Mutating a nanobody against small ribosomal subunit protein uS9

The nanobody covered a surface of small ribosomal subunit protein uS9 where loops, strands and a helical region met, with hydrophobic side chains among polar and charged ones. All structures here were predicted, and every effect on binding was judged from the computed interface rather than measured.

Target sequence: MAQIIPTSQKGTKDKKRIEFLATGKRKNSIARVRLSSGDGTMVINERPLSTYFGRATLQMLVRQPFEETGTAGKFNVNVNVCGGGLSGQAGAVRHGISRALLKMNLDLRKPLKTAGFLTRDAREKERRKVGCRKARRRPQYSKR

Starting nanobody: EVQLVESGGGLVQAGGSLRLSCVASGITVSDDVMAWYRQPPGNERDWVATIFEEVELYADSVKGRFTVSRDNAKNTLYLQMNSLEPEDTATYYCWDRQNEIWGQGTLVTVSS

Backbone model:
């Protein structure tokens, strides 16, 4: 007989969990990621991670952002992914998880960027924070 | 509308303890991702700790010495700082992820 342990309910609110939403992309694959606190459960297209991605290398790709940030076992992940093949989908999922972790904690950017799990947003240039975005992209034509 | 007010800073001897408070209004701390940052004099703001739901994350430099917590009834975030070192001297800021709002900061000075 399975019994519900009350302590897990106290640590995880049943309907008011904070979710971090992000989209990950790789080639033709798009992954919509929902990240929340939990015990490490990973669900892809309504299937467990190991069932959806049968190859261990693809499963490892999905887990990498949590390992690089020291957050393994602290989050549940629910992903809807479509398009492309399984390898591209695993990459899209990794990208989406990495972006969702950033929405949770900005300081995770350094390990995620160094590991190569983030792609630079096309609208965000390296000079954006200092107000030089416009000048970098397409300077106005000037008669000189 | 959203406001975060830090307090509890002050002068303390090395090895001592302080508890910082951050009273929030316009948000519910238990429904948000809350964090502490600090800015040492002449340096950039550094991450200290993050809390949401049952998750607590700490920067390596403060693990084992600092504890982040909250009191939902008072809508208040806390940072318990133990075994303080002079390198912990900084202005400490409370931050919420949902609105990306900073508090005004509270100065902590740790003397030798």
């Amino acid at each position: 007989m399975a019994q519900i342990i009350p302590t897990s309910q106290k640590g995880t609110k049943d309907k008011k969990r904070i979710e971090f939403l992000a989209t990950g992309k790789r080639k033709n694959s798009i992954a919509r990621v929902r990240l929340s606190s939990g015990d490490g459960t990973m669900v892809i297209n309504e299937r467990p991670l190991s069932t959806y991605f049968g190859r261990a290398t693809l499963q490892m790709l999905v887990r990498q952002p949590f390992e690089e940030t020291g957050t393994a076992g602290k989050f549940n992940v629910n992903v809807n992914v479509c398009g492309g093949g399984l390898s591209g989908q695993a990459g899209a999922v990794r990208h989406g998880i990495s972006r969702a972790l950033l929405k949770m904690n900005l300081d995770l950017r350094k390990p995620l960027k160094t590991a190569g799990f983030l792609t630079r947003d096309a609208r965000e240039k390296e000079r954006r924070k200092v107000g030089c975005r416009k000048a970098r992209r397409r300077p106005q034509y000037s008669k000189r | 509308e959203v406001q975060l007010v830090e307090s509890g800073g002050g002068l303390v001897q090395a090895g001592g303890s302080l508890r910082l408070s951050c009273v929030a209004s316009g948000i519910t701390v238990s429904d948000d991702v809350m964090a502490w940052y600090r800015q040492p004099p002449g340096n950039e703001r550094d991450w200290v700790a993050t809390i949401f739901e049952e998750v607590e994350l700490y920067a390596d430099s403060v693990k084992g010495r600092f504890t982040v917590s909250r009191d939902n009834a008072k809508n208040t975030l806390y940072l318990q700082m133990n075994s303080l070192e002079p390198e912990d001297t900084a202005t400490y800021y409370c931050w919420d992820r949902q609105n990306e709002i900073w508090g005004q900061g509270t100065l902590v000075t740790v003397s030798s």

Numbering ran sequentially along each chain, without an antibody scheme. In the starting model, binder Phe52 in CDR2 lay against target Ile18, Phe20, Phe75 and Met104. Beside it, binder Glu53 and Glu54 hydrogen-bonded to target Ser37, while binder Arg97 in CDR3 reached target Lys103. Each nanobody mutant was built from, and compared with, the best design so far.

The CDR2 mutation p.Glu54Trp was predicted to be deleterious and was dropped. Glutamate had rested against target Ser37 and hydrogen-bonded to it, whereas the mutant could not be placed reliably. A bulky indole may have been a poor substitute for that polar contact.

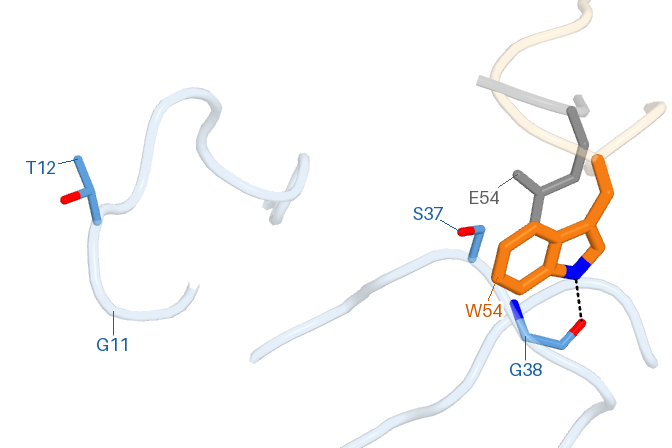
The p.Glu54Trp site near target Ser37 and Gly38, with the old side chain gray, the new one orange and target residues blue. Here and below, any dashes link polar atoms that lie close in one sampled model; the text counts only contacts that most of the models share.

In CDR1, p.Ser30Tyr was predicted to be neutral and was not kept. Serine had no stable target contact, and tyrosine only grazed target Ile18. An added contact between binder Arg97 and target Met104 brought no evident advantage.

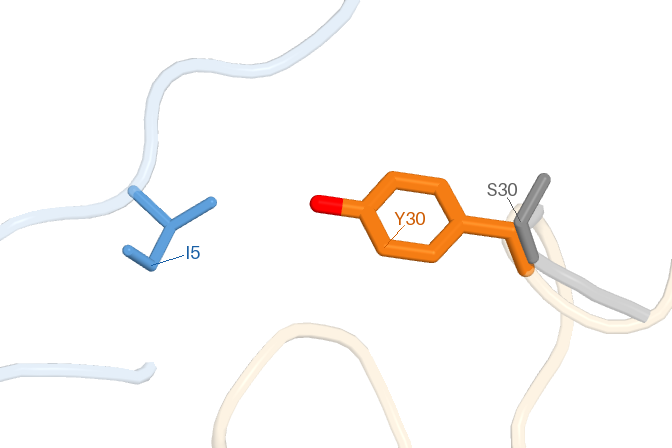
The p.Ser30Tyr site with target Ile5, the old binder overlaid on the new pose.

With p.Gln98Phe in CDR3, the modelled interaction got much stronger, and the mutation was carried forward. Glutamine had lacked a steady partner, but phenylalanine settled against target Ile4 and Ile18, plausibly burying their hydrophobic surfaces. Binder Glu53 also gained a salt bridge to target Arg17.

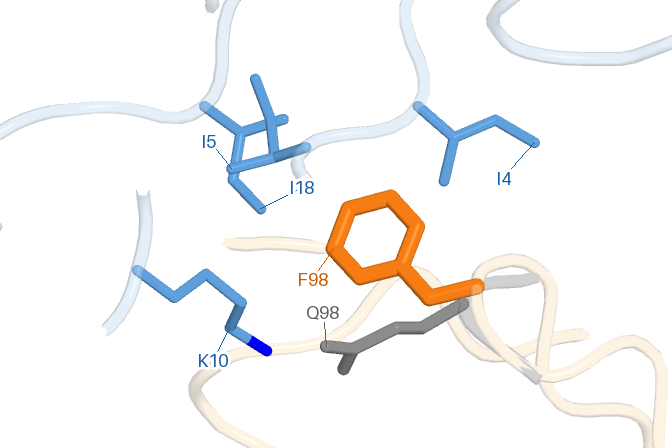
The p.Gln98Phe site with target Ile4, Ile5, Lys10 and Ile18, the old binder overlaid on the new pose.

Combining p.Asp31Pro in CDR1 with p.Glu54Arg in CDR2 was predicted to be strongly deleterious, and neither was kept. Binder Asp31 had only brushed target Ile18, while Glu54 had formed a salt bridge with target Arg17 and a hydrogen bond with Ser37. The mutant had no dependable pose. Repulsion between the arginines was a possible cause, though proline could also have distorted CDR1.

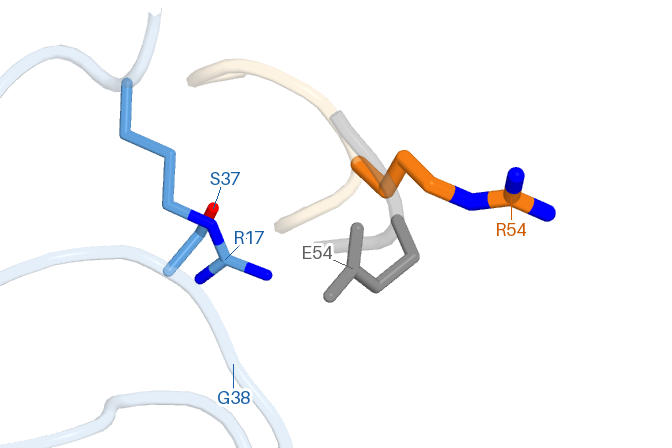
The p.Glu54Arg site with target Arg17, Ser37 and Gly38.

The CDR1 mutation p.Asp32Val left the modelled interaction about the same and was set aside. Both side chains made only glancing contact with target Ile18, suggesting that the charge here mattered little.

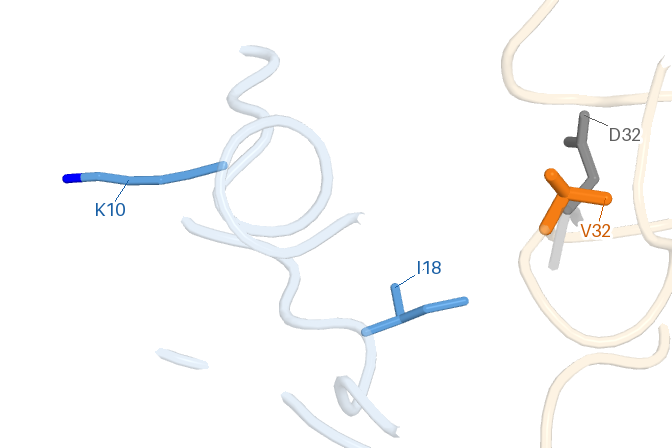
The p.Asp32Val site with target Lys10 and Ile18.

After p.Arg97Leu in CDR3, the modelled interaction got much weaker, so arginine stayed. It had hydrogen-bonded to the backbone of target Lys103 and leaned on Leu106. Leucine, whose side chain cannot form hydrogen bonds, merely skimmed target Phe20, Lys103 and Met104.

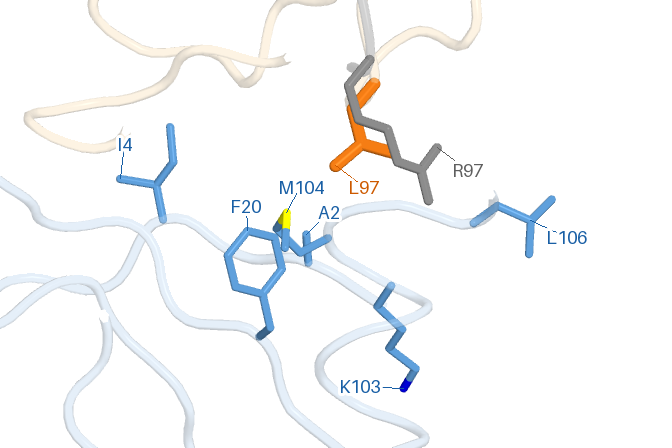
The p.Arg97Leu site with target Phe20, Lys103, Met104 and Leu106.

A mutant carrying p.Asp32Asn in CDR1 and p.Glu53Leu in CDR2 was predicted to be strongly deleterious and was discarded. Binder Asp32 had been peripheral, but Glu53 had lain against target Arg17 and Ile18, with a salt bridge to Arg17 and hydrogen bonds to Ser37 and the Ile18 backbone. No trustworthy pose emerged for the mutant. Losing that carboxylate was the likelier cause, although the two mutations were not separated.

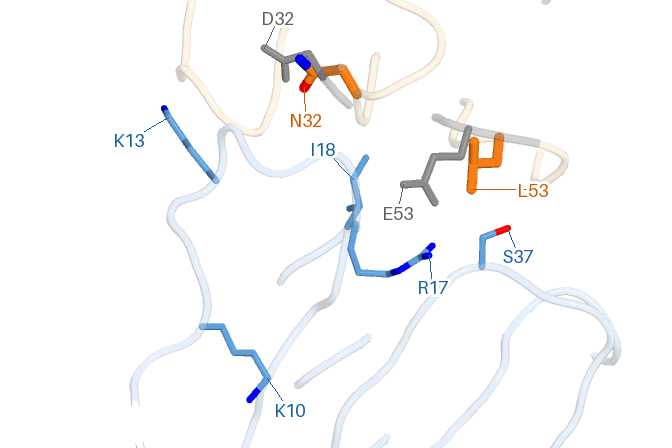
The p.Glu53Leu and p.Asp32Asn sites with target Arg17, Ile18 and Ser37.

Together, p.Asp32Ile in CDR1 and p.Phe98Leu in CDR3 made the modelled interaction much weaker, and both were dropped. Binder residue 32 still only grazed target Ile18. Leu98 held no steady contact where phenylalanine had covered target Ile4 and Ile18, so it may have lacked the reach or broad face of the ring. A cost from Ile32 could not be excluded.

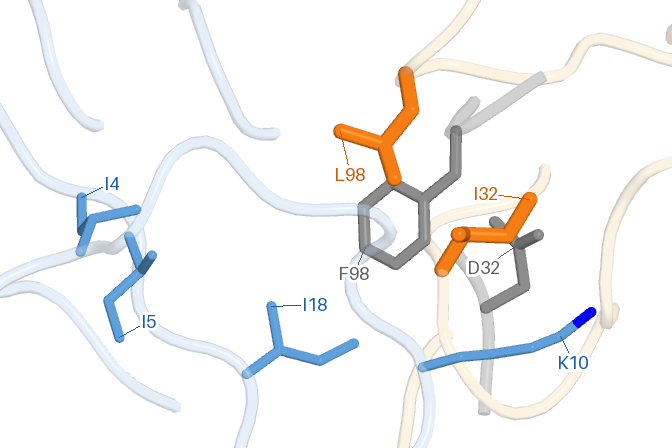
The p.Phe98Leu and p.Asp32Ile sites with target Ile4, Ile5, Lys10 and Ile18.

In CDR3, p.Arg97Asn was predicted to be strongly deleterious and was not adopted. Asparagine preserved the hydrogen bond to the target Lys103 backbone but lost the packing against Leu106. Binder Tyr37 also lost its hydrogen bond to target Asp107. The backbone bond alone was apparently insufficient without arginine's length or charge.

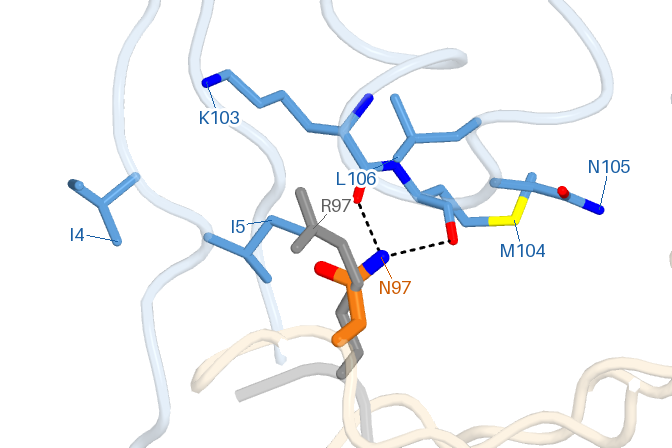
The p.Arg97Asn site with target Lys103, Met104, Asn105 and Leu106.

At the same position, p.Arg97Glu made the modelled interaction much weaker and was rejected. Arginine's contacts with target Lys103 and Leu106 gave way to an uncertain placement of the whole binder. Glutamate reversed the charge and could not donate a hydrogen bond to a backbone carbonyl, either of which may have mattered.

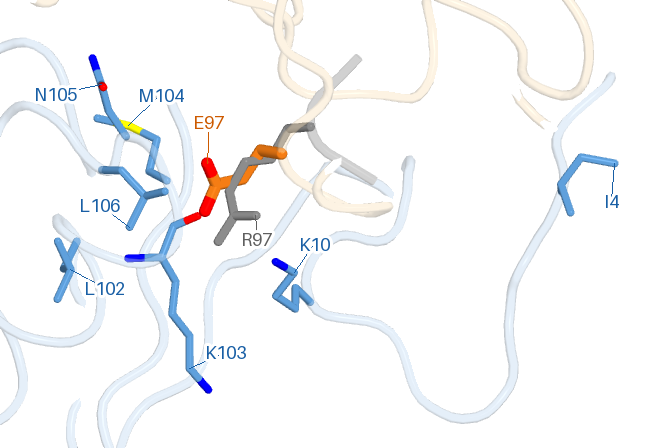
The p.Arg97Glu site with target Lys103, Met104, Asn105 and Leu106.

The pair p.Asp32Leu in CDR1 and p.Phe52Leu in CDR2 was predicted to be strongly deleterious and was not retained. Binder residue 32 remained marginal, and Leu52 met the same target residues as phenylalanine: Ile18, Phe20, Phe75 and Met104. Elsewhere, binder Val55 gained contact with target Lys74, while binder Phe98 lost its packing against target Ile18. Leucine may have filled the hydrophobic patch less fully, but this mutant could not assign the loss to either mutation.

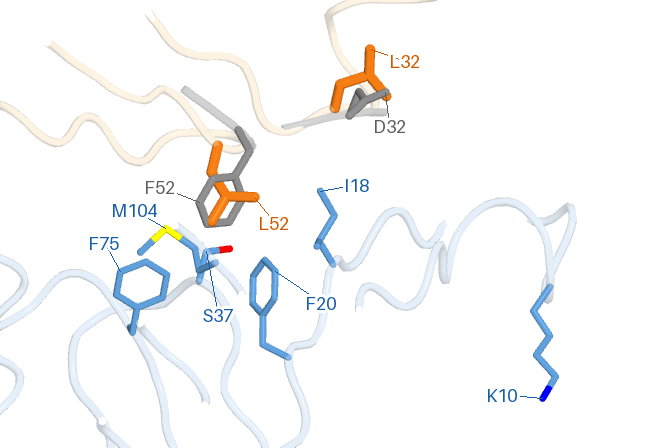
The p.Phe52Leu and p.Asp32Leu sites with target Ile18, Phe20, Phe75 and Met104.

The CDR3 mutation p.Arg97Lys was predicted to be beneficial and joined the best design so far. Lysine kept the hydrogen bond to the target Lys103 backbone and lay against Met104 instead of Leu106. Taken with the leucine, asparagine and glutamate mutants, this suggested a preference for a long, positively charged donor, with the slimmer lysine perhaps fitting more easily.

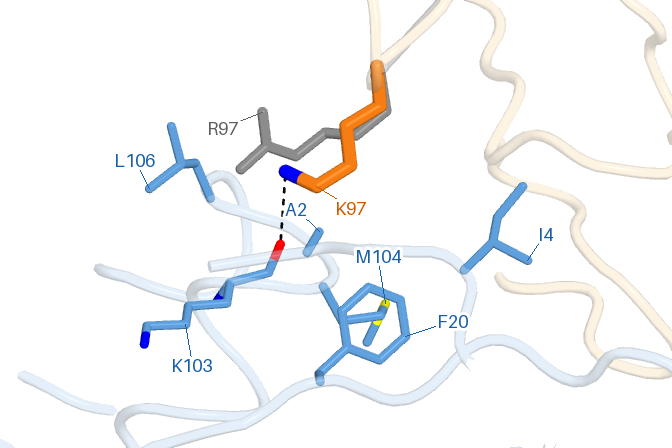
The p.Arg97Lys site with target Phe20, Lys103, Met104 and Leu106.

With p.Asp31Asn in CDR1 and p.Thr50Arg in CDR2, the modelled interaction got much weaker, and neither was carried forward. Binder Asp31 and Thr50 had only lightly touched target Ile18 and Asn105, respectively, and the mutant could not be positioned with confidence. Such faint contacts did not explain the loss, though arginine may have been too large for its site.

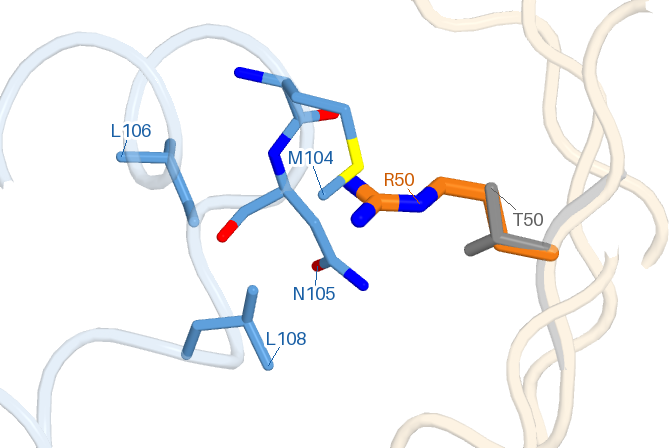
The p.Thr50Arg site with target Met104, Asn105, Leu106 and Leu108, the mutant overlaid on the earlier design's pose.

With p.Asp31Arg and p.Thr50Ile at the same positions, the modelled interaction got stronger, and both were kept. Binder Arg31 still only brushed target Ile18, whereas Ile50 sat against target Asn105 more fully than threonine had. The slightly larger branched side chain may have filled a gap, but the charge reversal at position 31 could also have contributed.

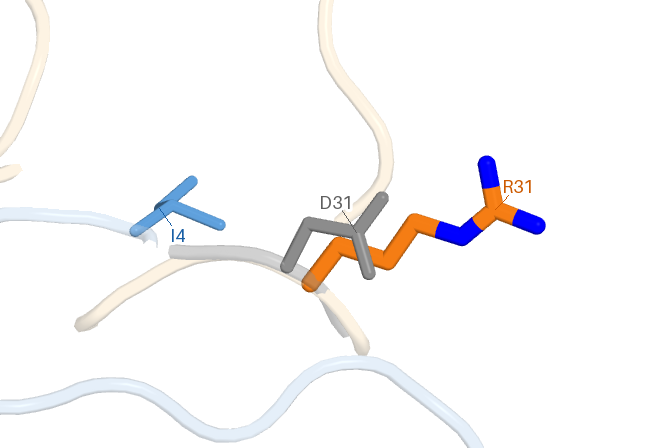
The p.Asp31Arg site with target Ile4.

On its own, p.Phe52Leu in CDR2 was predicted to be strongly deleterious, so phenylalanine stayed. Its ring had nestled among target Ile18, Phe20, Phe75 and Met104, and with leucine no reliable pose was found. Here the loss was traceable to position 52, suggesting that the patch needed the ring's size and shape as well as its hydrophobicity.

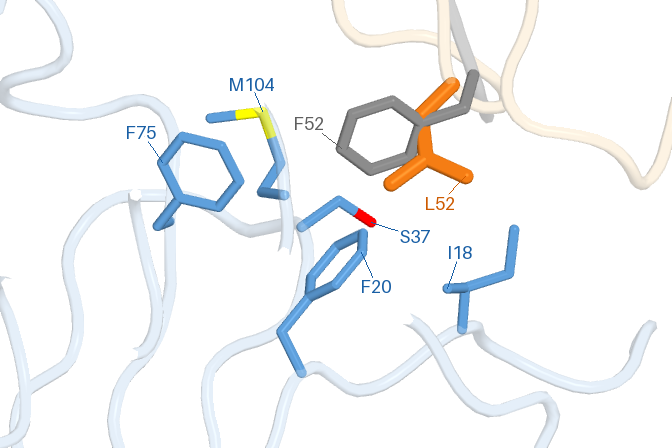
The p.Phe52Leu site with target Ile18, Phe20, Phe75 and Met104, the mutant overlaid on the earlier design's pose.

The best design overall carried p.Asp31Arg, p.Thr50Ile, p.Arg97Lys and p.Gln98Phe. Its interface was predicted with confidence, and its modelled interaction was much stronger than that of the starting nanobody.

Final nanobody: EVQLVESGGGLVQAGGSLRLSCVASGITVSRDVMAWYRQPPGNERDWVAIIFEEVELYADSVKGRFTVSRDNAKNTLYLQMNSLEPEDTATYYCWDKFNEIWGQGTLVTVSS

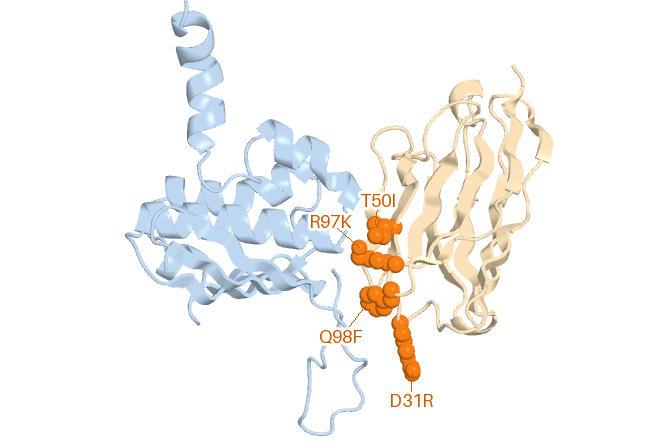
The whole final complex, with the target pale blue, the binder pale orange and side chains that differ from the start as orange spheres.

The predictions favored a binder with two aromatic anchors: Phe52 on target Ile18, Phe20, Phe75 and Met104, and Phe98 on target Ile4 and Ile18. They also favored glutamates at binder positions 53 and 54, facing target Arg17 and Ser37, and a long cationic side chain at 97, preferably lysine, bonded to the target Lys103 backbone. Binder Ile50 against target Asn105 was supported only in combination with binder Arg31. Binder Tyr37, Trp47 and Leu57 added contacts but were never varied, while single mutations at positions 30 and 32 offered no gain. The predictions argued against leucine at 52, tryptophan at 54, and leucine, asparagine or glutamate at 97. On the less direct evidence of paired mutations, they also discouraged leucine at 53 or 98 and arginine at 50 or 54.